Designing a minibinder against dTDP-4-dehydrorhamnose 3,5-epimerase

The target was dTDP-4-dehydrorhamnose 3,5-epimerase, a bacterial enzyme of rhamnose biosynthesis. The site comprised an N-terminal strand and the loops around it, and the binder was a 63-residue miniprotein. All structures and binding effects described here were computed rather than measured.

Target sequence: MSTPRIDGIKGNWIEGVTVTPMRRICDERGKIMHLMKKTDPQFTEFGEVYISSGYPGIVKAWHIHKEMTLNNTCIVGMMKLVLFDGRDGSPTKGNLMECFMGEDNYIQVKIPPGISNGYKAYGDKLAMLVNCASMPHDPNELIYIDPFNNDIPYNWDVKHG

Starting binder sequence: GELEFDFSDDEEAQRFIALVLERFEDRDSGVQLTYSASPSRNRYTVIAYDENDEDDEEIRSLL

Structure prediction before any mutation:
């Protein structure tokens, strides 16, 4: 008997990040995939919901939101969501988490303000990330860092066995 | 409401998560979980939200 549990998280946990196993209700007609209820424990505030998509192998990173709390769910395909804690004063400063998520591991990851985040789609189809954001998009609170020229100790290349 | 469960052993936290998810899998329940860890404190926290407040004792029984 397979016992469900939280899986697909590698690296060192970052203070303030939570992982929520998300519900899918499946039958012969298809599935209902839950995203966010205002009563969910990871919910903070409704601001905006949007989808970011990426073709297999595409990296979309690094983003730092100074004020927004993100609740990220991959609803189509598979991705690795990667988080790095660069916050001054954080007890987990320097920690990096990889979250392997999507249709094969349906989880929602809460990302507090100040965390560098990005994703790389993998597998054989487009990945779709939904962000249930605590505030509307505001470029004045968003910092972008080039994913391939930076001081974050992470290589986006596939790790082979 | 919310129930908070702290574990000093991640395996016990994961077992509790699995038991709760299995118990409420096929129900139209208002039960939801979230999980976090505090590596510096060796503490693994599960927060269970019981939307209807009807399942608190059943959730606790899985400890």
């Amino acid at each position: 008997m397979s016992t469900p549990r939280i899986d697909g998280i590698k690296g060192n946990w970052i203070e303030g990040v939570t992982v929520t196993p998300m519900r899918r209700i499946c039958d012969e007609r298809g599935k209902i995939m839950h995203l966010m209820k205002k009563t969910d424990p990871q919910f903070t505030e409704f601001g905006e919901v949007y989808i970011s998509s990426g073709y297999p192998g595409i990296v979309k990173a690094w983003h730092i939101h100074k004020e927004m709390t993100l609740n990220n769910t991959c609803i189509v395909g598979m991705m690795k969501l990667v988080l790095f804690d660069g916050r001054d004063g954080s007890p987990t400063k320097g920690n990096l988490m990889e979250c392997f998520m999507g249709e094969d591991n349906y989880i929602q990851v809460k990302i507090p303000p100040g965390i560098s985040n990005g994703y790389k789609a993998y597998g054989d189809k487009l990945a779709m990330l939904v962000n249930c954001a605590s505030m509307p998009h505001d470029p004045n609170e968003l910092i972008y860092i080039d994913p391939f020229n930076n001081d974050i100790p992470y290589n986006w290349d596939v790790k082979h066995g | 409401g919310e129930l908070e469960f702290d574990f000093s052993d991640d395996e016990e936290a994961q077992r509790f998560i699995a038991l709760v998810l299995e118990r409420f899998e096929d129900r139209d329940s208002g039960v939801q979980l979230t999980y976090s860890a505090s590596p510096s404190r060796n503490r693994y926290t599960v927060i269970a939200y019981d939307e209807n407040d009807e399942d608190d004792e059943e959730i606790r029984s899985l400890l």

In the starting model, the binder's second strand ran along target residues T18 to T20, with a backbone pairing between binder Y35 and target V19. Its first helix lay against target I6 and P21, and its third strand against T39 and P41. Each candidate was made from the template, meaning the best design so far, and compared with it.

The Y35→D + E51→Q variant looked like a worse binder than the template in the prediction, and no reliable complex emerged. Binder Y35 had rested against target I6 and W13, while E51 had formed a salt bridge with target K37. Aspartate offers little nonpolar surface and glutamine has no charge, so either mutation could have been responsible.

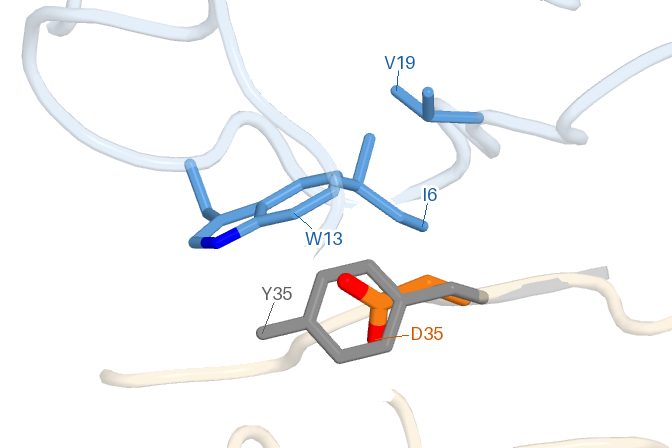
Y35→D beside target I6, W13 and V19, with the old side chain gray, the new one orange and target residues blue. Dashes in these pictures mark polar contacts in a single prediction; the text counts only contacts that most of the models share.

For predicted binding, L21→F + T34→R was very harmful, leaving the binder's placement uncertain. Binder L21 had leaned on target P21, and T34 had hydrogen-bonded to target T18, T20 and the V19 backbone while touching P41. Both replacements were bulkier and may have crowded the interface.

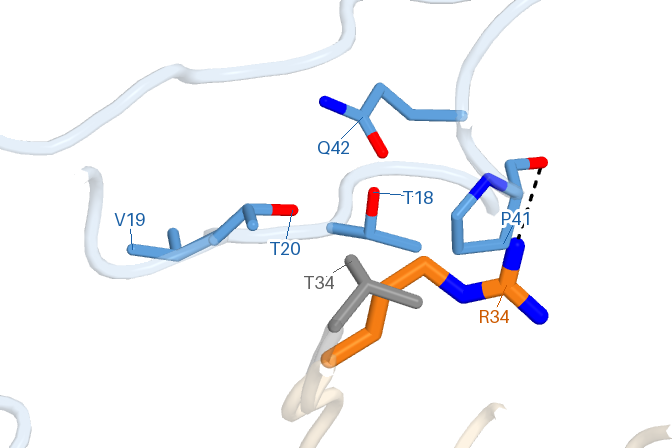
T34→R with target T18, V19, T20, P41 and Q42.

With L21→K + D26→L, modelled binding suffered, and again no dependable pose was found. Binder D26 had only grazed target R23. The likelier liability was placing a charged lysine where leucine had covered the nonpolar ring of target P21, although the two effects were not separated.

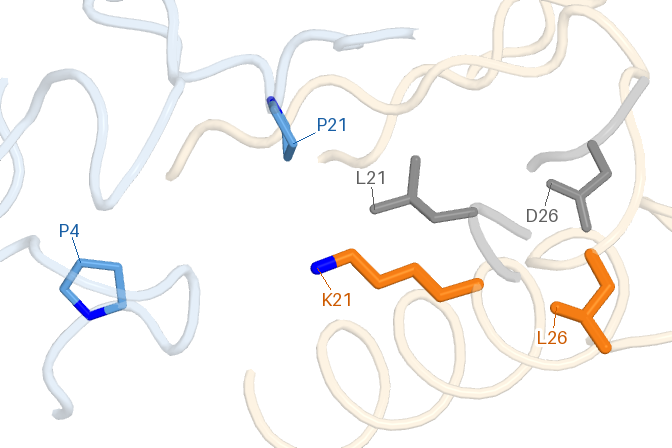
L21→K + D26→L with target P4 and P21.

L33→V + A37→P was predicted to favor complex formation, and this candidate became the template. Binder position 33 remained marginal to the interface. Proline at 37 still lay against target W13 but, lacking an amide hydrogen, gave up alanine's backbone hydrogen bond to it. Elsewhere, binder Q14, S40 and I47 gained contact with target R5, P91 and P41, respectively. A stiffer strand end may have seated the binder better, but neither mutation was tested alone.

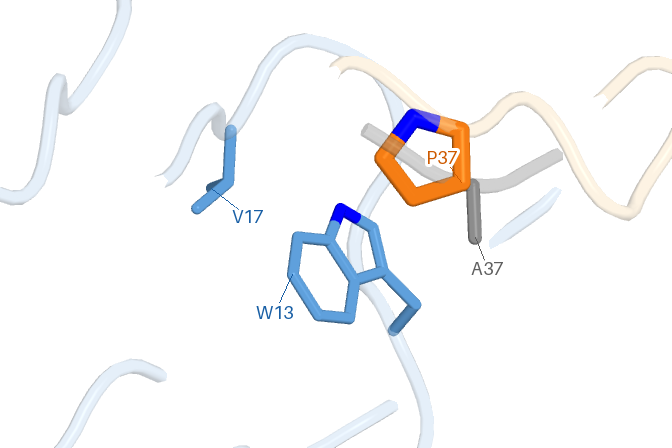
A37→P with target W13 and V17.

In the model, S29→Q + P39→W looked like a much worse binder than the template. Binder residue 29 still brushed target R23, and the new tryptophan met target W13 as proline had. These contacts did not explain the decline, though proline's rigidity may have mattered to the loop.

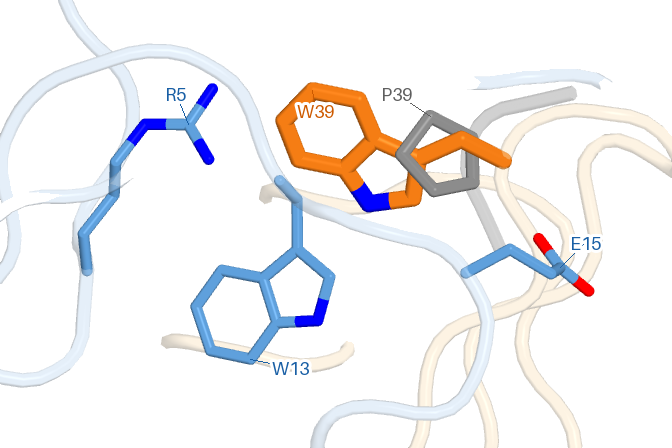
P39→W with target R5, W13 and E15.

For computed binding, L19→A + D53→E was essentially inconsequential, and the template was kept. Neither helical position engaged the target steadily before or after. The contact between binder S40 and target P91 disappeared at no evident cost.

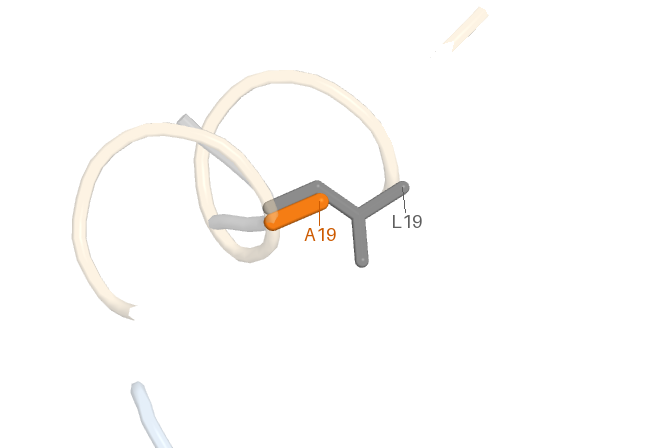
L19→A, with no target residue close enough to be drawn.

Under T34→W + Y35→L, predicted binding suffered severely, with no trustworthy arrangement of the two chains. In the template, binder T34 touched target T18 and hydrogen-bonded to T20, while Y35 covered I6 and W13. Tryptophan may have been too large for the first position, and leucine, though nonpolar, too small for the second.

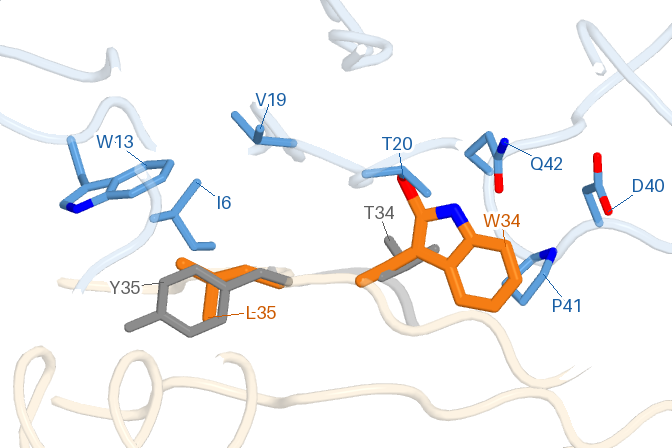
T34→W + Y35→L with target I6, W13, V19, T20, D40, P41 and Q42.

E2→A + S36→N + P39→Q likely disfavored complex formation strongly, and the binder adopted a different pose. Binder position 2 lost target P41, position 36 left T18 to skim E15 and G16, and position 39 lost W13. Because the whole binder had moved, these losses could have been consequences of the shift as well as causes.

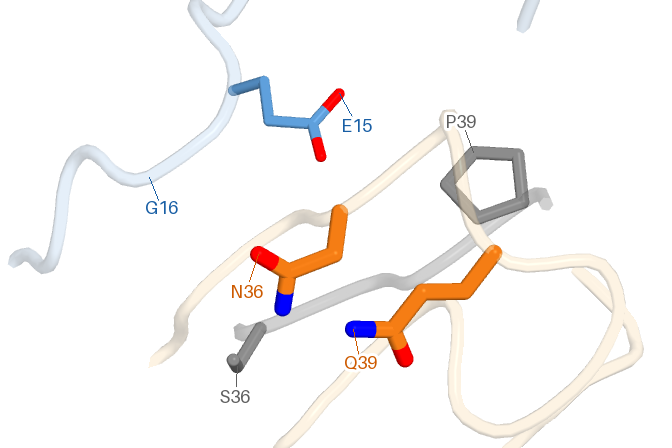
S36→N + P39→Q with target E15 and G16, the old binder laid onto the new pose.

The L21→E + S40→D variant was modelled as a far worse binder than the template. Binder E21 kept target P21, exchanged P4 for R5 and formed a salt bridge with that arginine, while D40 lost P91. Binder I17 moved from target I6 to R5, Q14 rearranged its contacts, and E2 lost P41. The salt bridge apparently did not compensate for the disturbed nonpolar packing.

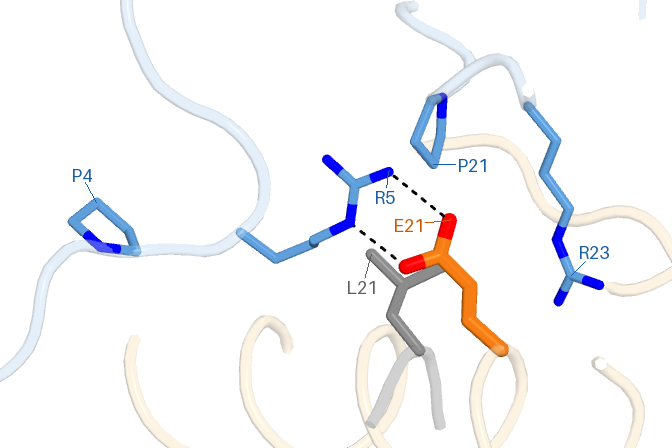
L21→E with target P4, R5, P21 and R23.

For expected binding, Q14→K + Y35→K + Y49→S was highly detrimental, and the model settled on no credible complex. Binder Q14 had touched target R5 and I6 and bonded to the I6 backbone, Y35 had covered I6 and W13, and Y49 had lain on T39 and P41 with a hydrogen bond to T39. Removing both aromatic rings probably stripped away much of the buried surface.

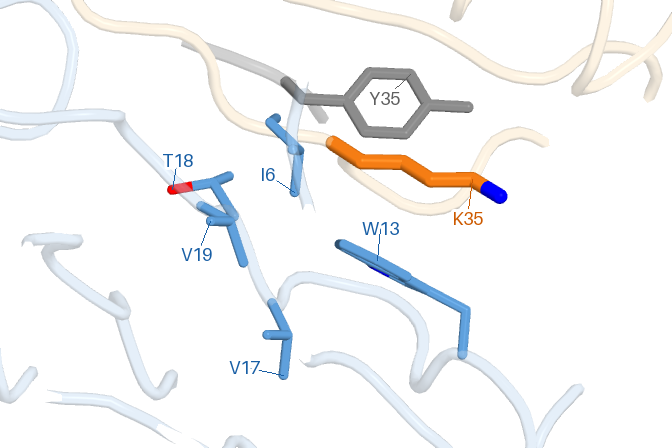
Y35→K with target I6, W13, V17, T18 and V19, the variant laid onto the earlier design's pose.

With Q32→R + T34→R + Y49→I, computed binding deteriorated sharply and the pose became indeterminate. Binder Q32 had rested on target T20 and hydrogen-bonded to D40, close to T34 on the same strand face. Long, charged arginines may have fitted poorly there, while isoleucine could not reproduce the hydrogen bond from binder Y49 to target T39.

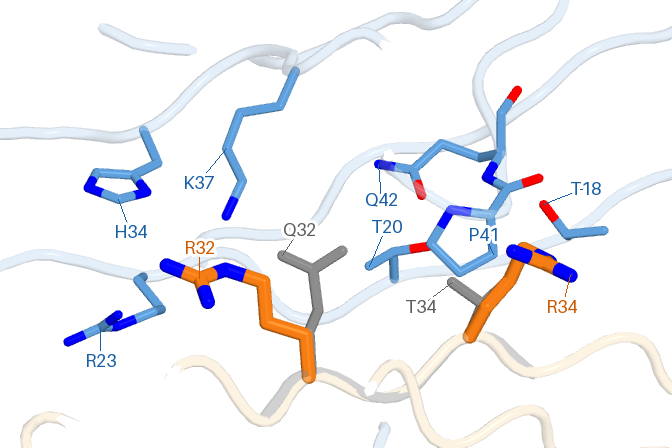
Q32→R + T34→R with target T18, T20, R23, H34, K37, P41 and Q42, the variant laid onto the earlier design's pose.

R27→K + T34→A likely left complex formation about the same, so the template stood. Binder residue 27 lost its faint contact with target R23. Alanine at 34 gave up T18 and T20 but touched P41, and binder S36 gained a hydrogen bond to T18. The contact of S40 with target P91 and the bond from Y49 to T39 lapsed. Set beside the arginine and tryptophan candidates, this suggested that small size mattered more at position 34 than the hydroxyl did.

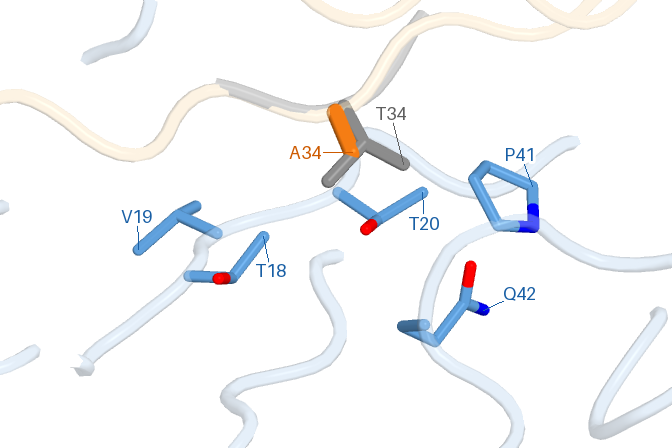
T34→A with target T18, V19, T20, P41 and Q42.

The E22→Y + P39→Q + I47→D variant looked like a much weaker binder in the prediction, which gave no convincing pose. Binder E22 had been peripheral, near target T3 and P4, whereas P39 and I47 had sat against W13 and P41. Polar replacements at these two nonpolar contacts were plausible causes.

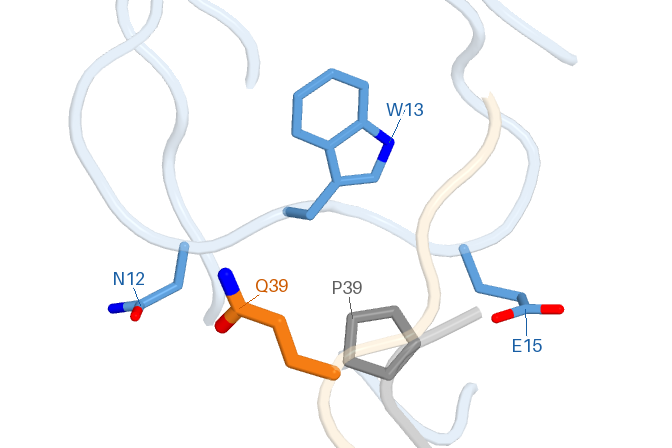
P39→Q with target N12, W13 and E15.

For predicted binding, A18→D + D55→E + D56→A was beneficial, and all three mutations entered the template. Binder D18 preserved alanine's contact with target P4 and also reached R5, hydrogen-bonding to its backbone. A short carboxylate is well suited to an exposed backbone amide. Positions 55 and 56 stayed clear of the target, making D18 the likeliest contributor, though it was not isolated. The gain came despite binder Q14 losing R5 and its bond to I6, and Y49 losing its bond to T39.

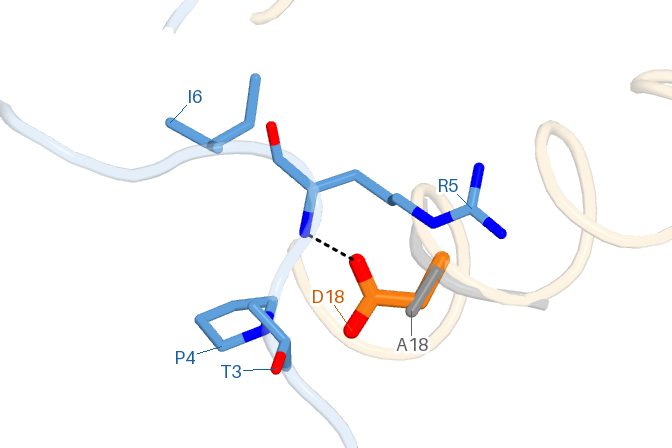
A18→D with target T3, P4, R5 and I6.

On introducing L21→D + E22→F, modelled binding suffered greatly. Binder L21 had by then been lying against target R5 and P21, with E22 just reaching R5. Neither replacement held a steady contact, and binder I17 lost target I6. Aspartate was probably too short and polar to keep this helix seated as leucine had.

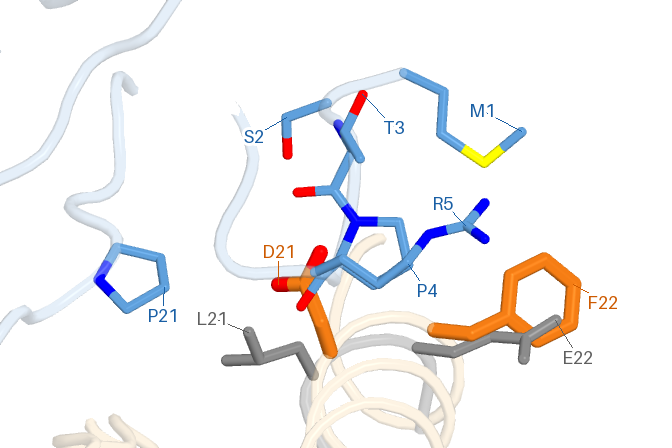
L21→D + E22→F with target M1, S2, T3, P4, R5 and P21.

E2→L + E11→D was predicted to favor complex formation, and both mutations were retained. Binder L2 touched target P41 as glutamate had, but offered a nonpolar partner for the ring and removed a negative charge near target D40, which may explain the gain. Position 11 remained outside the interface. Binder Q32 traded its bond to D40 for contact with P41, Q14 rested against I6, and E25 gained a backbone hydrogen bond with R23.

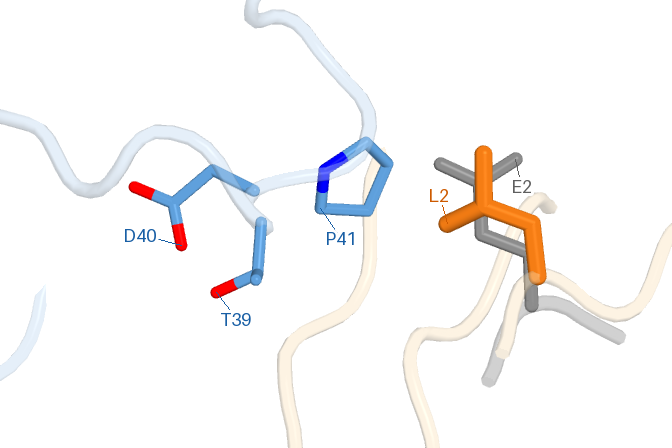
E2→L with target T39, D40 and P41.

The best design overall carried E2→L + E11→D + A18→D + L33→V + A37→P + D55→E + D56→A. It was predicted to bind far better than the starting design, with a confidently modelled interface.

Final binder sequence: GLLEFDFSDDDEAQRFIDLVLERFEDRDSGVQVTYSPSPSRNRYTVIAYDENDEEAEEIRSLL

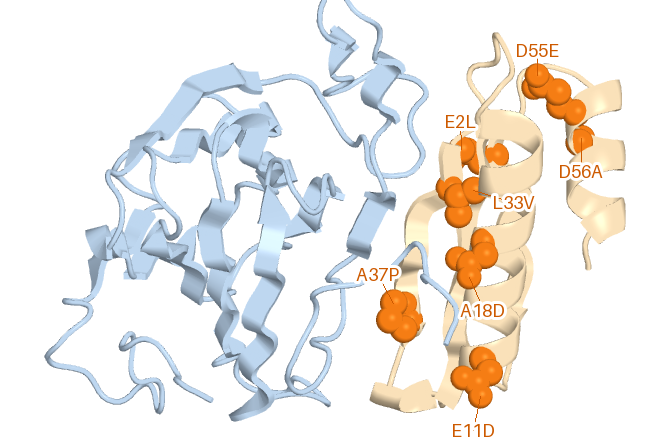
The whole final complex, with the target pale blue, the binder pale orange and side chains differing from the start as orange spheres.

Taken together, the predictions favored a binder strand paired with target V19 and flanked by nonpolar contacts. Binder Y35 supplied both that pairing and a broad ring over target I6 and W13, with P37 and P39 also against W13. Position 34 suited a small side chain, threonine or alanine. Target P41 was surrounded by binder L2, Q32, T34, I47 and Y49, and on the helix the preferred design kept I17 against I6 and L21 against R5 and P21. Polar groups served around the edge, where binder D18 bonded to the target R5 backbone, E25 formed a salt bridge with R5, and S38 and S40 hydrogen-bonded to E15.

The predictions argued against bulky residues at binder position 34, charged ones at 21, and replacing Y35, P39, I47 or Y49. Since every candidate combined mutations, these preferences remained inferences, best supported at positions 21, 34, 35 and 39, where several candidates agreed.